The target was a (2Fe-2S) ferredoxin domain-containing protein from Bacillota, and the sequence used may represent just one domain of it.

Target sequence: MLQIKVCIGSSCHLKGSYDVIQALQAAIAQSGLQEAVELQAAFCLGHCMHGVVVQVGEQKLLGVQPEQVEKLFTEHILPEVSYPGSSTH

The binder was a nanobody (VHH), which began as: QVQLVETGGGLVQPGGSLRLSCTASGFTFDNSYENWVRQAPGKGLEWLSGILVEFGYPYYADSVKGRFTISRDNAKNTLYLQMNSLQPDDTAVYFCAKPPPSEEVPLGTVRGLDYWGQGTQVTVSS

Residues are numbered sequentially along each chain, not by an antibody scheme. The site on the target combined a helix bearing Y18, I21 and Q25, a strand running from E38 to F43, and nearby residues including K5 and I8. The nanobody's CDR2 loop lay against the helix and target I8 and F43, while CDR3 paired with the strand through backbone hydrogen bonds. All structures and effects on binding described here were computed rather than measured, and may be mistaken.

## Mutant 1: positions 104 and 107

Changing E to D at position 104 and L to V at position 107 lowered predicted affinity relative to the starting design. Binder E104 had formed a salt bridge with target K5, and L107 had nestled against target I21, L39, Q40 and A41. The mutant could not be placed reliably, but both shorter side chains may have fallen short of their partners.

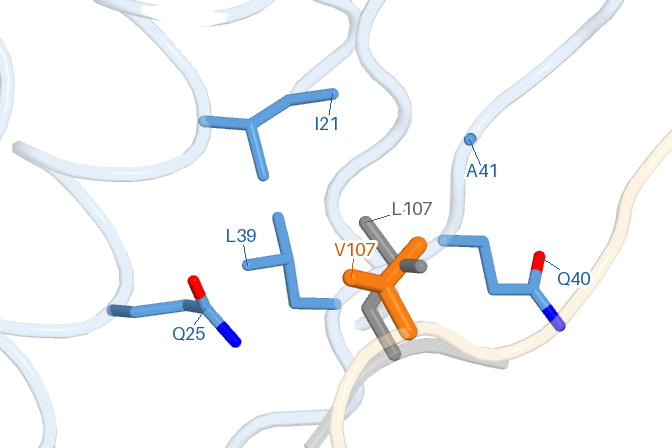
L to V at position 107 is shown near target I21, L39 and A41, with the old side chain gray, the new one orange and target residues blue. Each close-up shows one of several predicted models, with close polar atoms joined by dashes; the discussion ignores those that don't recur across predictions.

## Mutant 2: positions 55 and 57

F to V at position 55 with Y to Q at position 57 gave a poorer predicted binder. Binder F55 had touched target I8 and F43, and Y57 had touched target H13 and Y18. No dependable structure emerged, so lost aromatic packing was only a possible cause.

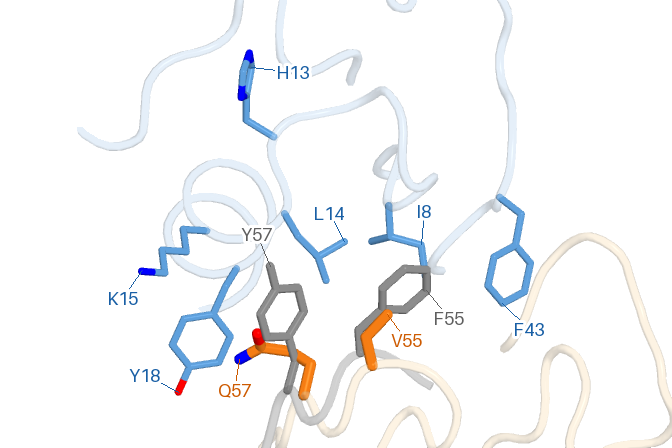
F to V at position 55 and Y to Q at position 57 appear beside target I8, H13, Y18 and F43.

## Mutant 3: positions 59 and 102

Y to H at position 59 and S to G at position 102 were together expected to hurt. Binder Y59 had spanned target Y18, I21 and Q25, whereas S102 only grazed target F43. A smaller, more polar ring might cover the helix less well, although the mutant's placement was uncertain.

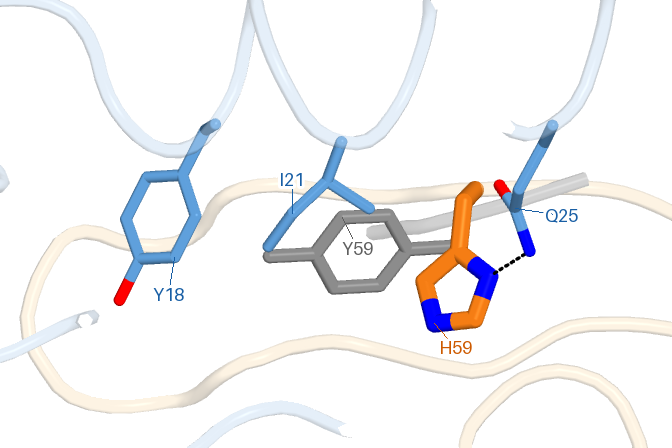
Y to H at position 59 is drawn with target Y18, I21 and Q25.

## Mutant 4: positions 105 and 111

Predicted affinity fell with V to Q at position 105 and R to N at position 111. Binder V105 had shared a backbone hydrogen bond with target A41, and R111 had contacted target M1. Valine favors extended strands and may have supported that pairing, but there was no trustworthy model to check.

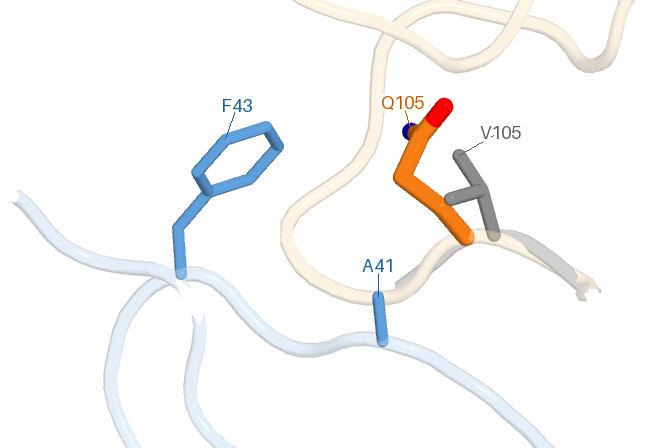
V to Q at position 105 is shown beside target A41 and F43.

## Mutant 5: positions 57 and 106

Y to N at position 57 and P to S at position 106 produced a better predicted binder, which became the current lead. Binder P106 had only brushed the target strand, but S106 hydrogen-bonded to target E38, a natural partner for a hydroxyl. Binder N57 kept contact with target Y18 while losing H13, and binder L107 lost contact with target Q40. The new bond may have outweighed those losses, though neither mutation was tested alone.

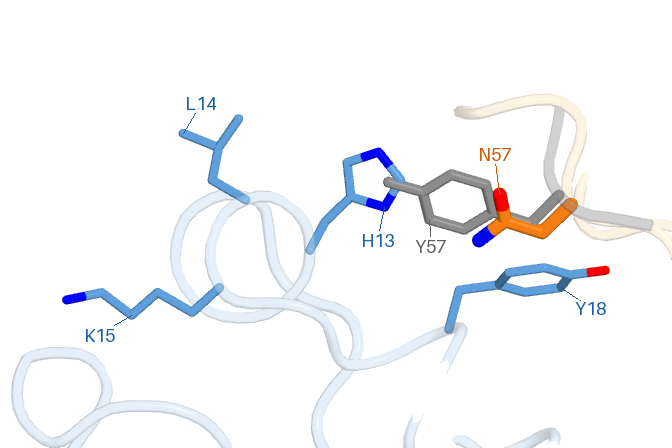
Y to N at position 57 appears with target H13, L14, K15 and Y18.

## Mutant 6: positions 59 and 104

With Y to R at position 59 and E to G at position 104, predicted affinity was much lower than the current lead's. The mutations removed a ring lying on target Y18 and I21 and a carboxylate paired with target K5. Either loss could have mattered, and the new binding geometry remained unresolved.

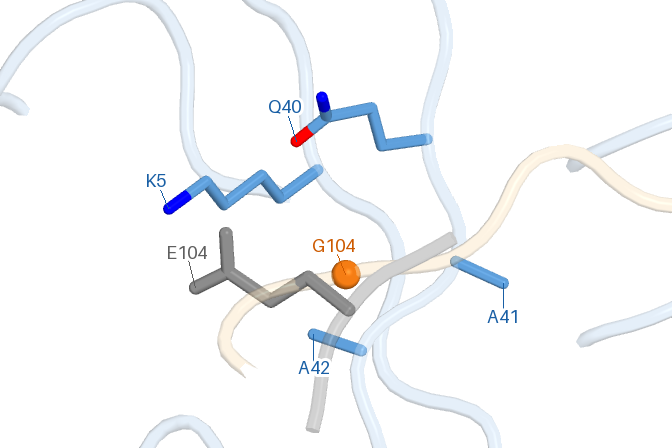
E to G at position 104 is shown near target K5 and A42.

## Mutant 7: positions 58, 59 and 105

P to N at position 58, Y to P at position 59 and V to N at position 105 were expected to hurt greatly. No reliable complex was obtained. Proline at 59 removed the ring facing the target helix and may have distorted the neighboring backbone, which had hydrogen-bonded to target Y18. Asparagine at 105 may also have suited strand pairing less well.

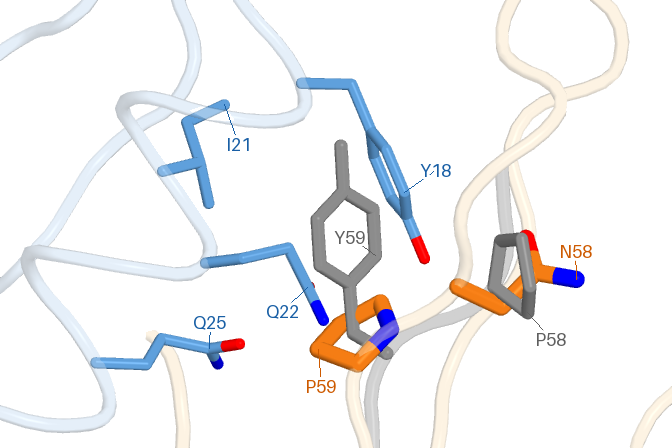
P to N at position 58 and Y to P at position 59 are overlaid on the earlier design's pose near target Y18, I21 and Q25.

## Mutant 8: positions 57, 58 and 108

N to S at position 57, P to A at position 58 and G to F at position 108 gave much higher predicted affinity, and all three entered the current lead. Binder G108 had made no lasting contact, but F108 reached target I21, Q25 and L39, bridging helix and strand. Binder S57 still touched target Y18, and A58 kept the backbone bond to it without proline's packing. Binder L107 lost its packing against target L39. Covering hydrophobic surface with the new ring was the likeliest source of the gain, though its effect was not isolated.

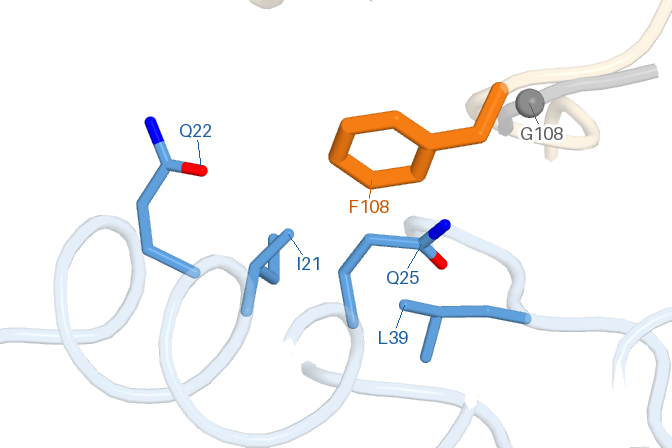
G to F at position 108 is drawn among target I21, Q22, Q25 and L39.

## Mutant 9: positions 32 and 111

S to R at position 32 and R to V at position 111 left predicted affinity about the same, and neither was kept. In CDR1, R32 touched target F43 as serine had. Binder V111 gave up the contact with target M1, while V105 gained one with target F43. The M1 contact was perhaps dispensable, or its loss was offset.

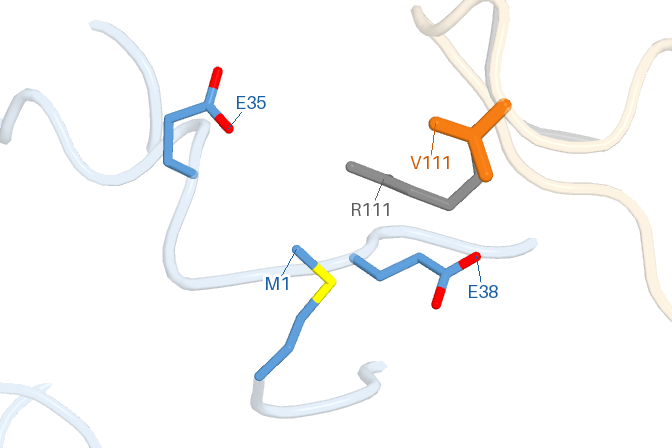
R to V at position 111 appears near target M1, E35 and E38.

## Mutant 10: positions 103 and 109

E to R at position 103 and T to S at position 109 were expected to help, and both joined the current lead. Binder R103 retained the backbone bond with target F43, and position 109 had no persistent contact before or after. Elsewhere, binder F55 exchanged target H13 for the hydrophobic I8, L14 and F43, and binder S106 lost a hydrogen bond to target Q40. The ring's new surroundings may have helped, but contacts at the mutated positions did not explain the result.

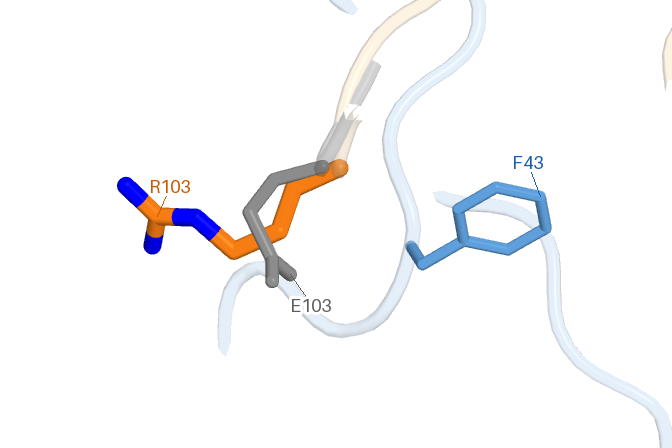
E to R at position 103 is shown next to target F43.

## Mutant 11: positions 57 and 108

Restoring two starting residues, S to Y at position 57 and F to G at position 108, made a much poorer predicted binder. Binder Y57 added hydrogen bonds to target H13 and S17, and Y59 reached target Q22. These gains apparently could not replace the phenyl ring's hold on target I21, Q25 and L39.

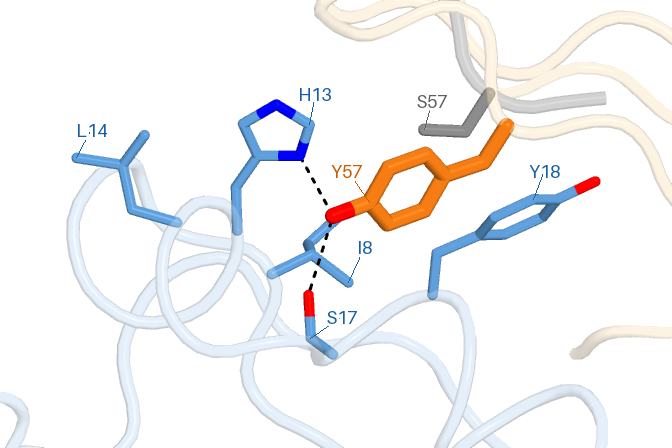
S to Y at position 57 is drawn with target H13, S17 and Y18.

## Mutant 12: positions 58 and 108

Predicted affinity dropped sharply with A to T at position 58 and F to G at position 108. Binder T58 lost the backbone bond to target Y18, and G108 merely skimmed target Q25. Both loops thus gave up contacts with the helix, which probably accounted for the decline.

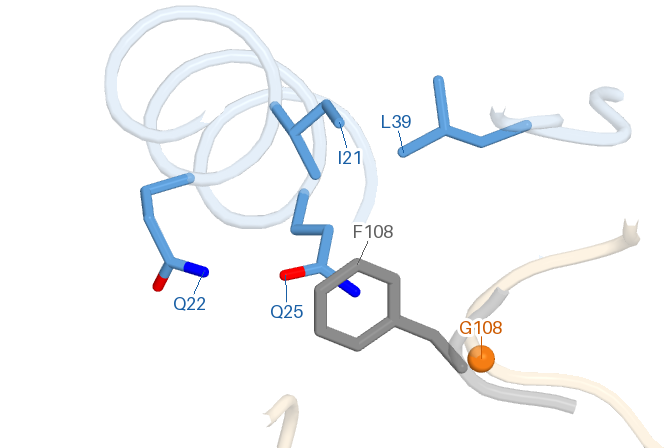
F to G at position 108 appears beside target I21, Q25 and L39.

## Mutant 13: positions 58 and 107

A to D at position 58 with L to Y at position 107 was expected to hurt severely. Binder D58 still bonded to target Y18. In the current lead, L107 touched target I21, L39, Q40 and A41, but tyrosine kept only Q40 and lost the backbone bond to L39. Binder F55 and S106 also lost interactions, although R111 gained a salt bridge with target E38. The bulkier ring may have fitted poorly and unsettled the strand pairing.

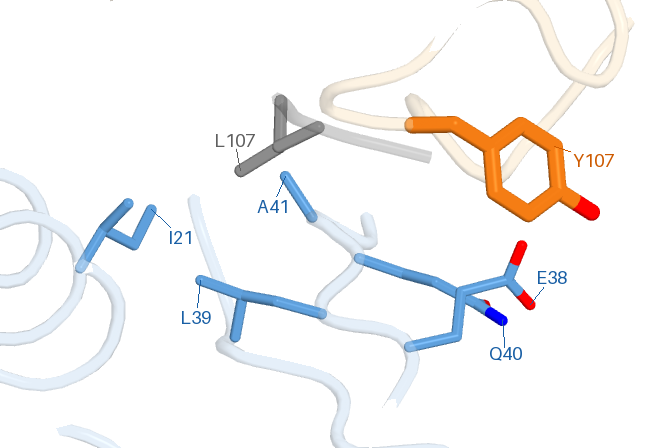
L to Y at position 107 is shown with target I21, L39, Q40 and A41.

## Mutant 14: positions 106 and 108

S to R at position 106 and F to G at position 108 left predicted affinity far lower. Binder R106 formed a salt bridge with target E38 in place of serine's hydrogen bond, while binder R111 lost its contact there. The charge pair seemingly could not compensate for removing the ring from target I21, Q25 and L39.

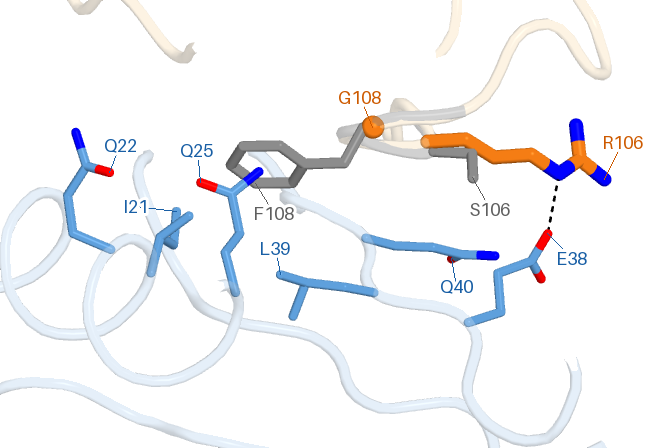
S to R at position 106 and F to G at position 108 appear near target I21, Q25, E38 and L39.

## Mutant 15: positions 52, 102 and 111

L to I at position 52, S to R at position 102 and R to Y at position 111 yielded a poorer predicted binder. Binder I52 kept target I8 and added F43, which binder F55 no longer touched and R102 scarcely reached. Binder Y111 retained target E38 but lost M1 and the salt bridge with E35. A neutral ring may have suited this acidic edge less well, but valine had been tolerated in mutant 9, so the altered packing could have mattered more.

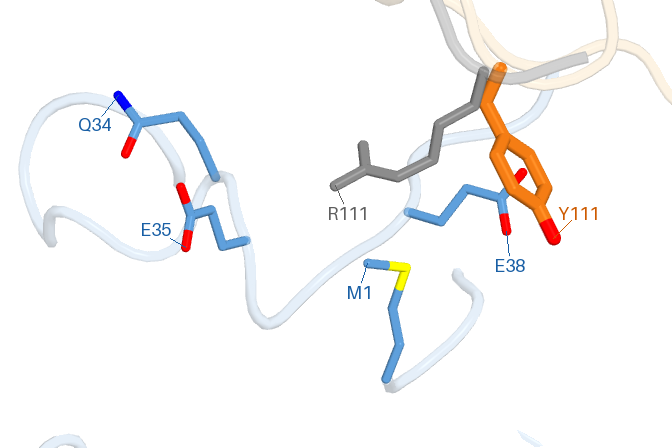
R to Y at position 111 is drawn beside target M1, E35 and E38.

## Mutant 16: positions 52 and 108

Predicted affinity was much lower after L to Y at position 52 and F to L at position 108. Binder L108 touched target Q25 and L39 but missed I21. Binder Y52 contacted target I8 and F43, while binder F55 left target I8, L14 and F43 for H13. Tyrosine may have crowded out its neighbor, and leucine may have been too small to replace the ring.

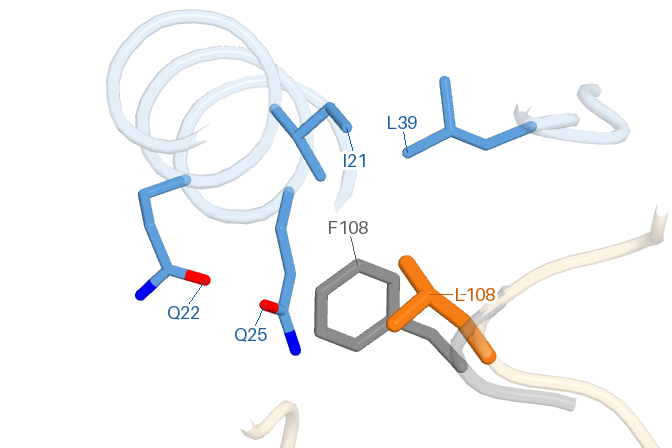
F to L at position 108 is shown among target I21, Q25 and L39.

## Mutant 17: positions 31 and 108

The combination of N to M at position 31 and F to H at position 108 was expected to hurt. In CDR1, M31 lost asparagine's contact with target F43. Binder H108 hydrogen-bonded to target Q25 but no longer reached I21 or L39, suggesting that a polar ring served this hydrophobic patch less well.

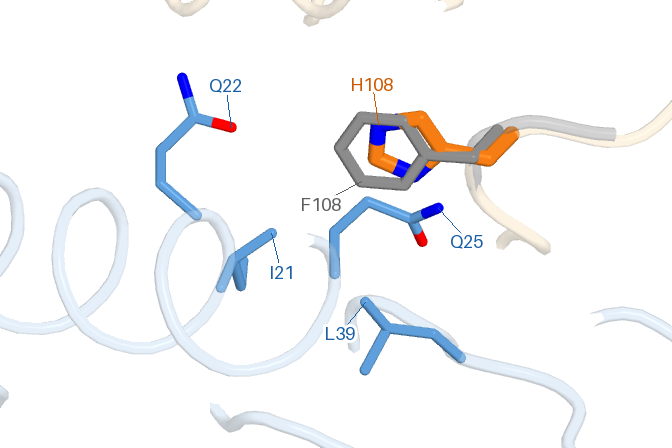
F to H at position 108 appears with target I21, Q25 and L39.

## Mutant 18: positions 55, 57 and 107

F to Y at position 55, S to P at position 57 and L to N at position 107 gave a far poorer predicted binder. Its orientation on the target was uncertain. Polar groups were plausibly unwelcome where binder F55 had met target I8, L14 and F43 and where binder L107 had met target I21 and L39. Proline may also have strained CDR2.

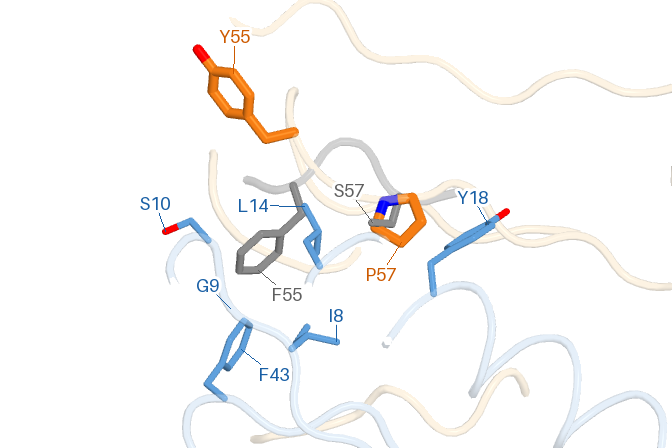
F to Y at position 55 and S to P at position 57 are overlaid on the earlier design's pose near target I8, L14, Y18 and F43.

## Mutant 19: positions 59, 108 and 111

Y to N at position 59, F to M at position 108 and R to P at position 111 greatly lowered predicted affinity. The mutations removed two rings that had contacted target I21, along with the charge paired with target E35. Reduced helix coverage was a reasonable explanation, but no convincing complex was available to support it.

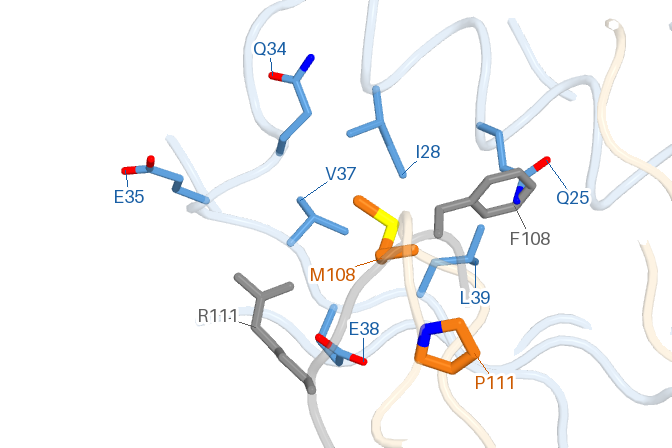
F to M at position 108 and R to P at position 111 are drawn near target Q25, E35, E38 and L39.

## What this target wants from a binder

Mutant 10 was the best design overall, with a confidently modelled interface and much higher predicted affinity than the start. It carried Y to S at position 57, P to A at position 58, E to R at position 103, P to S at position 106, G to F at position 108 and T to S at position 109.

Final sequence: QVQLVETGGGLVQPGGSLRLSCTASGFTFDNSYENWVRQAPGKGLEWLSGILVEFGSAYYADSVKGRFTISRDNAKNTLYLQMNSLQPDDTAVYFCAKPPPSREVSLFSVRGLDYWGQGTQVTVSS

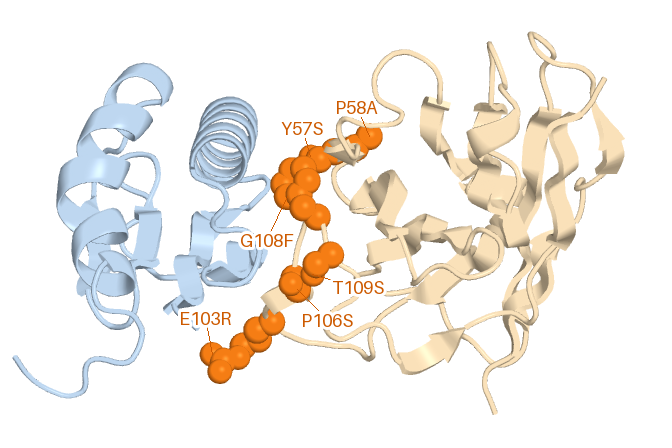
The final complex shows the target in pale blue and the binder in pale orange, with side chains that differ from the start as orange spheres.

The predictions favored a CDR3 whose backbone at positions 103, 105 and 107 paired with target F43, A41 and L39. Beside that pairing, they favored leucine at binder position 107 and phenylalanine at 108, covering the hydrophobic surface around target I21 and L39. In CDR2, the preferred arrangement placed binder F55 against target I8, L14 and F43, and binder Y59 against target Y18 and I21. Small residues sufficed at 57 and 58, with the backbone bond to target Y18 intact. Around this core, binder E104 supplied a negative charge for target K5, and S106 a hydroxyl for target E38.

Because mutations always came in groups, these individual preferences were inferences. The predictions disfavored designs that made binder position 108 smaller or more polar, replaced L107, F55 or Y59, or shortened or removed the acidic side chain at 104. Extra hydrogen bonds and salt bridges did not rescue predicted affinity when the central hydrophobic packing was lost.